# Fitting a minibinder to a bacterial DUF2284 protein

The surface covered by this binder consisted of a short stretch of helix and several loops on a bacterial DUF2284 domain-containing protein. It offered tyrosine rings, leucines, a proline, acidic side chains and exposed backbone. Everything said here about structures and binding was computed, not measured.

Target sequence: MNVSKIKDLLERLTKEKVKEFILINPKEVVTAEWVRLKCQYGCDGYGLCLTCPPYSPEPSRTRKILDSYSIAALLWQPRGWQNLRRVCAELEREIFLSGYYKSFAMPSGPCELCEECALKYPCNHPELARPSMEACGIDVYATVRKFGLPIEVVKDETCMANYYGLLLIE

Starting binder, 75 residues: QSEAEVRAIMAFIRRKITRVIRVIKLHKAELDALPDQGSAEAQFLRDLIRALKYNLRRFINRYEDYYAKLQALLQ

Backbone model:
Amino acid sequence: MNVSKIKDLLERLTKEKVKEFILINPKEVVTAEWVRLKCQYGCDGYGLCLTCPPYSPEPSRTRKILDSYSIAALLWQPRGWQNLRRVCAELEREIFLSGYYKSFAMPSGPCELCEECALKYPCNHPELARPSMEACGIDVYATVRKFGLPIEVVKDETCMANYYGLLLIE
Amino acid sequence: QSEAEVRAIMAFIRRKITRVIRVIKLHKAELDALPDQGSAEAQFLRDLIRALKYNLRRFINRYEDYYAKLQALLQ
């Protein structure tokens, strides 16, 4: 089905749940090997959560996954809106139920669904647990800047956080 | 930050430290049980253990930073 139909669907599904979305070609999403390297040395969740490296896909694998899609939505969530991780899981499900059987979401931030991840498959929350864009090796800064969406380098304790998620549709 | 907030953060970090140590021990046992120490699986476990030890050090340093904050608040 066409982009117009997907846009109308997402406008309805995202109402009051995200600040804004845009439809993008997944080829515009930037992956980079350095993203996972930075995570290895700076992420509290490295090796401690199935949605984090090294369990999350490497950038090269993410690139192959992205290339199997033609339509994605980039979701923007400023600080203070609904939890993007939960919204992404809901949107993925609603898009799937609308006939897009390949739908898959990549939220922001670490998974916090369990106090301690069991590190065993299947995950205790398979319907909600998703790797973040950065955990999958996506350069969120480079990707978002292509579309003129706000992203700022954090100055101090309260980064003016703009959270982004990616919804792979078809 | 209040004394109660600092103490809560320190307790959280302490639980993380305990967990990381437990996870490292688990993966060391898995590595020791592998018949082929040159396998891809063995290399994955060695790299993972190394990364977990790095995170353990980071968590310990963070705990010490909050301990110093607590001492300053108690002055």

The binder lay against this surface with two helices. Helix 1 met the target's Leu48, Glu116 and Leu119, while helix 2 ran past the target's Pro54, Tyr46, Tyr41 and Asp44. Each design edited the parent, meaning the best binder up to that point, and was compared with it.

## Contacts along both helices

The first design, Val23Lys + Phe44His + Leu48Phe, ranked worse than the starting binder. The binder's Val23 had rested against the target's Leu48 and Leu119, and the binder's Phe44 and Leu48 against the target's Pro54. No reliable pose emerged. Bringing charge, polarity and bulk into these nonpolar contacts may have disrupted them.

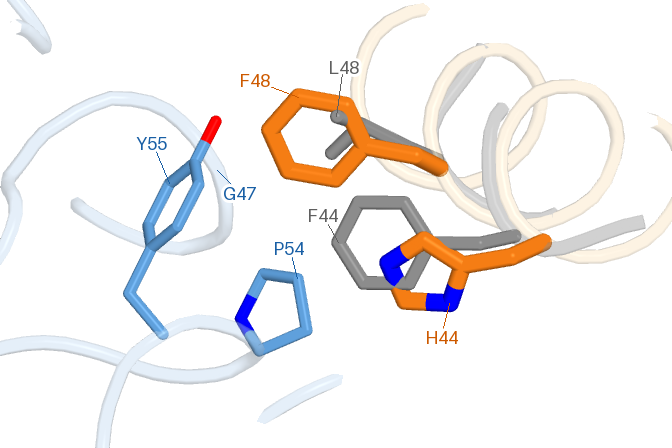
Leu48Phe and Phe44His, laid onto the parent's pose near target Gly47, Pro54 and Tyr55, with old side chains gray, new ones orange and target residues blue. Throughout, dashed lines are the polar contacts of just the one model drawn; the text follows the consensus of the predictions, so the two can differ.

Tyr54Phe + Arg62Met was predicted to diminish binding. In the parent, binder Tyr54 lay against target Tyr41, and binder Arg62 formed a salt bridge with target Asp44. The edits removed a hydroxyl and a positive charge, and either loss could explain why the binder's placement became uncertain.

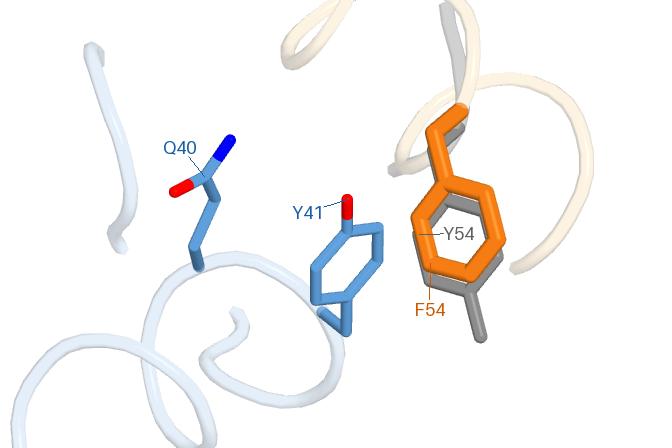
Tyr54Phe beside target Gln40 and Tyr41.

Arg19Gln + Val20Thr + Asn55His ranked better and became the parent. On the binder, Gln19 kept the arginine's hydrogen bond to the backbone of target Leu48 but lost the one to Cys117, and Thr20 only grazed the leucine that valine had packed against. Binder Asn55 had bonded to the backbone of target Cys43. His55 instead reached the backbone of target Gln40 and laid its ring against Tyr41, Gly42 and Tyr46.

Elsewhere, binder Tyr54 and Arg58 gained hydrogen bonds to the target's backbone, and binder Phe12 met target Asp44, while binder Lys16 lost its salt bridge there. Helix 2 may have seated more snugly, though no single edit can be credited.

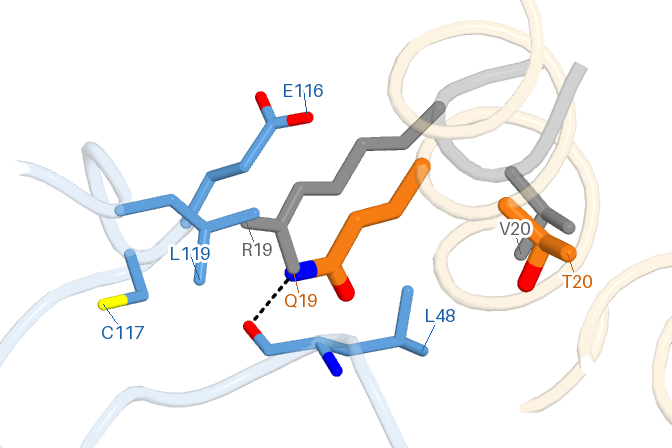
Arg19Gln and Val20Thr near target Leu48, Glu116, Cys117 and Leu119.

With Arg22Gln + Leu48Met + Ala51Val, the binder was predicted to bind worse. These edits removed a salt bridge to target Glu116 and reshaped the side chains touching target Pro54 and Tyr46. The model gave no dependable pose, so the cause remained open.

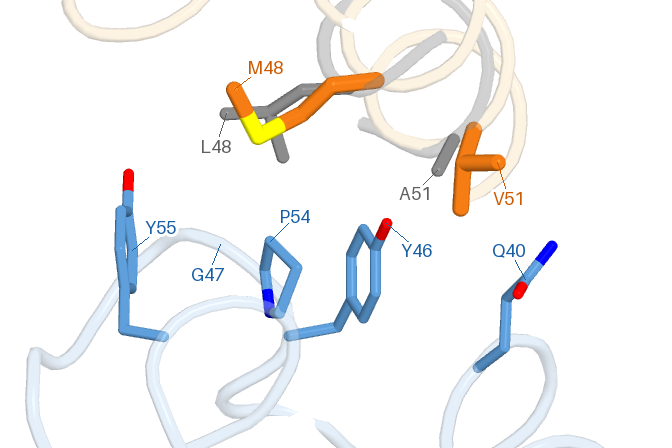
Leu48Met and Ala51Val near target Gln40, Tyr46, Gly47, Pro54 and Tyr55.

## Around the target's tyrosines and Asp44

Ala51Phe was predicted to boost binding and was kept. Alanine had touched only target Tyr46, whereas phenylalanine also packed against Gln40 and Tyr41. A broad ring probably filled space that a methyl group had left open, outweighing the loss of a salt bridge between binder Arg62 and target Glu157.

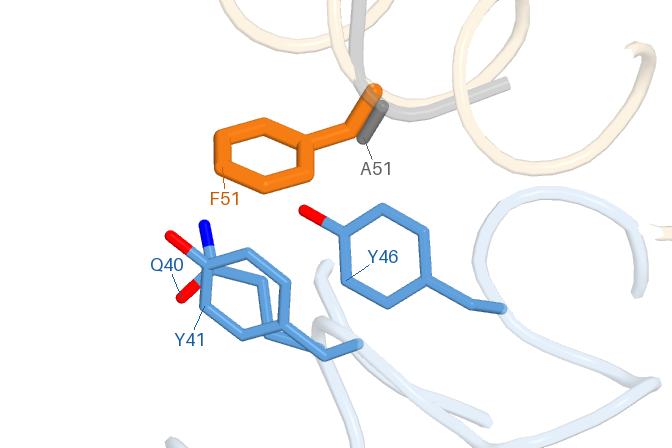
Ala51Phe among target Gln40, Tyr41 and Tyr46.

The next design, His27Arg, ranked better and took over as the parent. Both histidine and arginine formed a hydrogen bond with target Tyr55, so the contacts alone did not explain the gain. The longer, more flexible arginine may have reached its partner more easily.

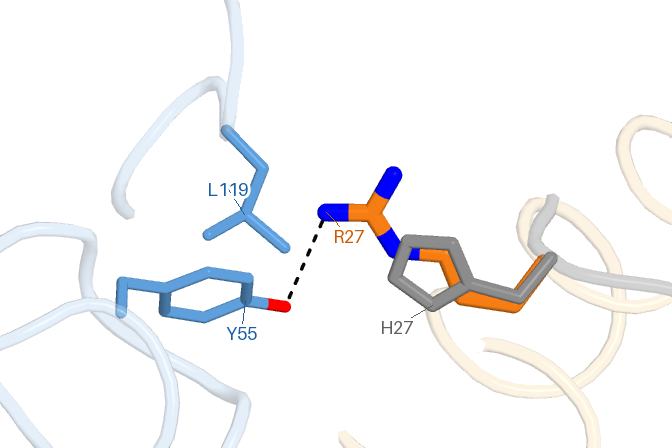
His27Arg near target Tyr55 and Leu119.

Phe12Tyr + Leu26Met was predicted to be advantageous, and both edits were carried forward. Binder Tyr12 preserved the ring's packing on target Asp44 and added a hydrogen bond to it, a natural pairing of hydroxyl and carboxylate. Binder Met26 reached target Leu119, where the old leucine had made no steady contact. Either addition, or both, could have helped.

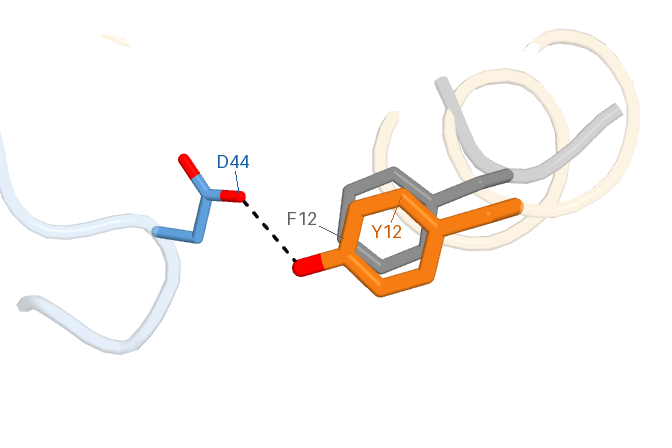
Phe12Tyr beside target Asp44.

Tyr54Asn ranked far worse. The binder's tyrosine had both packed against target Tyr41 and bonded to its backbone, and the shorter asparagine did neither. The neighboring binder His55 also lost its packing on target Tyr41 and Gly42, and switched its backbone hydrogen bond from Gln40 to Cys43. Tyr54 therefore seemed to hold its neighbor in place as well.

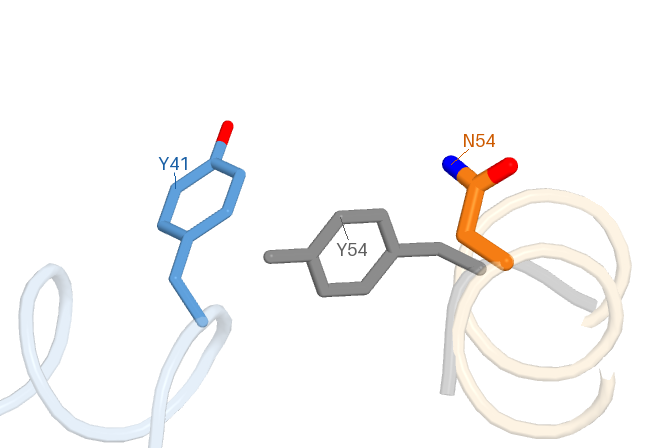
Tyr54Asn beside target Tyr41.

Phe51Tyr + Phe59Arg was predicted to bind much worse. Binder Tyr51 kept the ring's packing and added a hydrogen bond to target Gln40. Binder Arg59 replaced packing on target Asp44 with a salt bridge and a backbone hydrogen bond. However, binder Arg58 lost its own bridge to Asp44, and binder Gln19 and Tyr54 lost their bonds to the target's backbone. The new polar contacts apparently came at the expense of established ones, perhaps because the arginines competed for the same carboxylate.

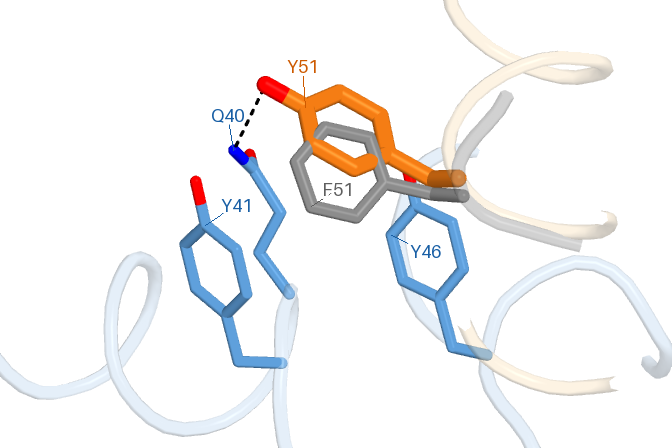
Phe51Tyr among target Gln40, Tyr41 and Tyr46.

## The Pro54 patch and the side of helix 1

Phe44Leu + Leu48Gln was predicted to be severely damaging. Both binder positions had packed on target Pro54, and after the edits the binder could not be placed with confidence. Proline's nonpolar ring generally suits aromatic and aliphatic partners, so shrinking one and making the other polar plausibly undermined this patch.

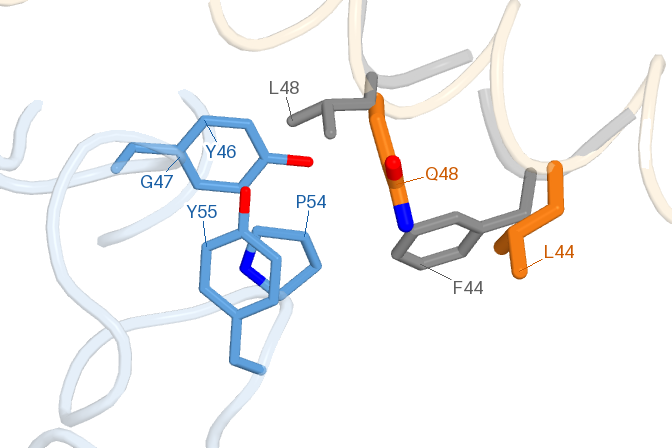
Phe44Leu and Leu48Gln, laid onto the parent's pose near target Tyr46, Gly47, Pro54 and Tyr55.

Lys28Glu left the ranking about the same, and the parent stayed. Neither side chain made steady contact with the target, which probably explains why reversing the charge mattered so little.

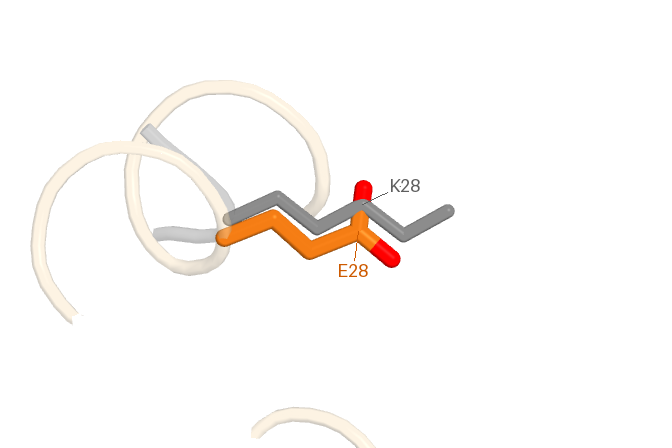
Lys28Glu, with no target residue close enough to draw.

Thr18Arg was predicted to be tolerated but was not adopted. Although target Glu116 lay nearby, arginine formed no lasting contact, just as threonine had formed none. An opposite charge in the neighborhood did not guarantee a salt bridge.

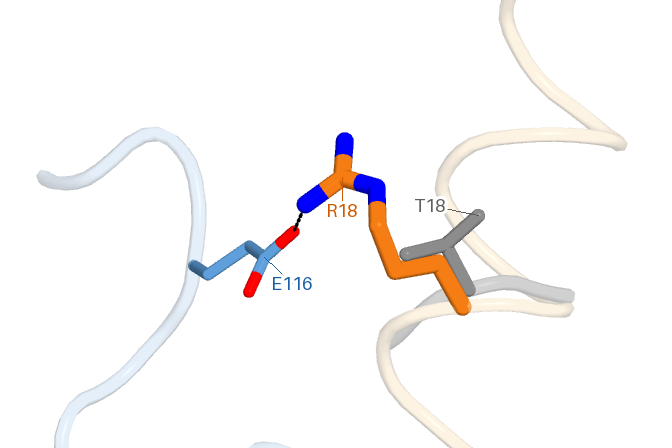
Thr18Arg near target Glu116.

On its own, Arg22Gln ranked worse. The binder's arginine had paired with target Glu116, and the shorter, neutral glutamine found no steady partner. This suggested that the salt bridge was useful, and that its loss may have contributed to the earlier result with Arg22Gln + Leu48Met + Ala51Val.

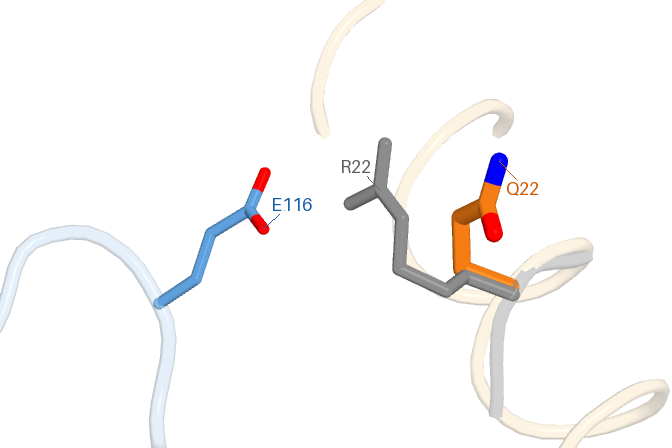
Arg22Gln beside target Glu116.

## The Gly47 loop and the edges of the interface

For Thr20Asn + Leu52Phe + Phe59His, predicted binding was far worse. In the parent, these binder positions had respectively brushed target Leu48, packed on Gly47 and packed on Asp44. The design yielded no trustworthy pose. A rigid ring may have crowded the backbone at the glycine, but the edits could not be judged separately.

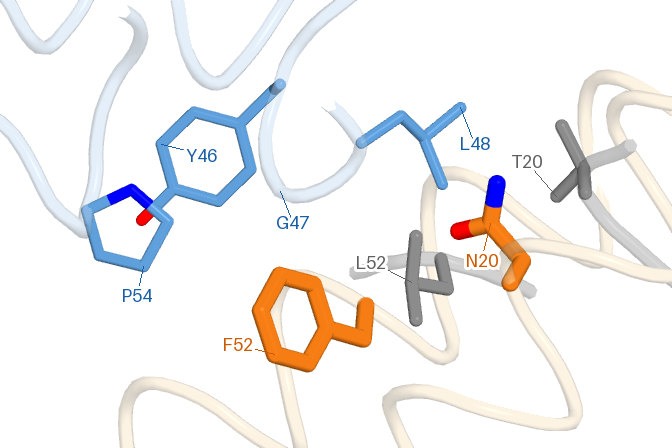
Leu52Phe and Thr20Asn near target Tyr46, Gly47, Leu48 and Pro54.

Ile9Met ranked about level with the parent and was not kept. One nonpolar side chain replaced another on helix 1, and neither engaged the target.

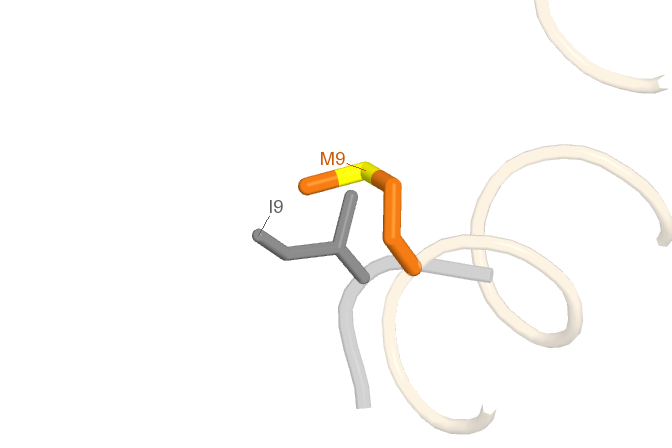
Ile9Met, with no target residue within drawing range.

Predicted binding was essentially unchanged by Asp65Asn, so the parent stood. This edit removed a negative charge from helix 2, but the position had no steady contact with the target before or after.

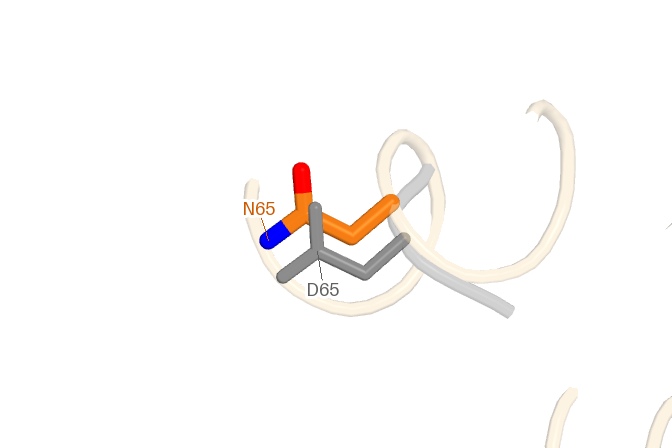
Asp65Asn, shown without any nearby target residue.

Arg27Ser was predicted to diminish binding sharply. The hydrogen bond to target Tyr55 disappeared, the pose shifted, and binder Met26 lost its packing on target Leu119. Histidine and arginine had both reached the tyrosine, so serine was probably too short to secure this end of helix 1.

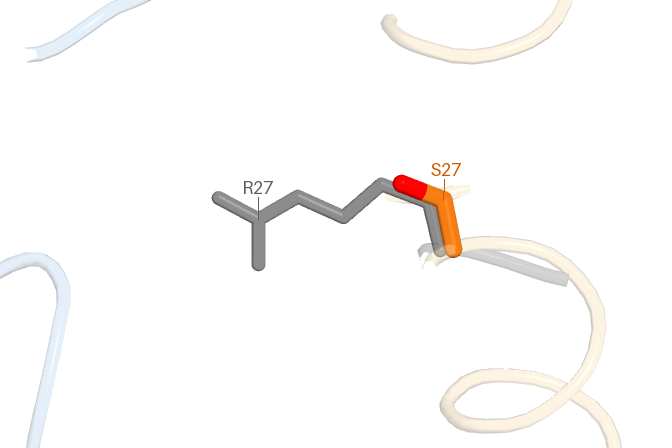
Arg27Ser, with the parent laid onto the new pose and no target residue close enough to draw.

## The interface as a whole

The best design overall was the one that introduced Phe12Tyr + Leu26Met, on top of Arg19Gln + Val20Thr + Asn55His, Ala51Phe and His27Arg. It ranked far better than the starting binder, and its interface was predicted with confidence.

Final binder: QSEAEVRAIMAYIRRKITQTIRVIKMRKAELDALPDQGSAEAQFLRDLIRFLKYHLRRFINRYEDYYAKLQALLQ

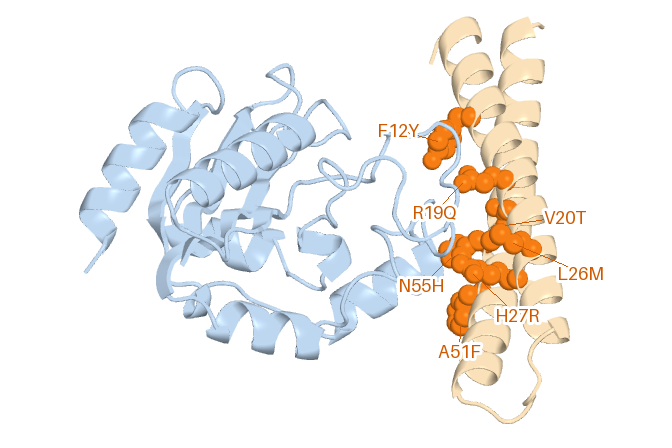
The final complex, with the target pale blue, the binder pale orange and side chains that differ from the start as orange spheres.

Against the target's Gln40, Tyr41 and Tyr46, the predictions favored a cluster of rings on the binder: phenylalanine at 51, tyrosine at 54 and histidine at 55, the last two also bonding to the target's backbone. On helix 1, they favored a long hydrogen-bond donor at 27 for target Tyr55 and a positive charge at 22 for target Glu116. Single edits supported the choices at 22, 27, 51 and 54.

The other preferences were less certain, because they came from combined edits or from contacts alone. Target Asp44 was ringed by binder Tyr12, Arg58, Phe59 and Arg62, and binder Gln19 bonded to the backbone of target Leu48. Nonpolar binder residues completed the fit: Phe44 and Leu48 on target Pro54, Leu52 on target Gly47, and Val23 and Met26 against the target's leucines.

The predictions argued against short replacements at binder positions 27 and 54, neutralizing 22, putting polar groups into the nonpolar patches, and adding polar contacts that displace existing ones. The edits tried at binder positions 9, 18, 28 and 65, which made no steady contact with the target, offered no clear gain.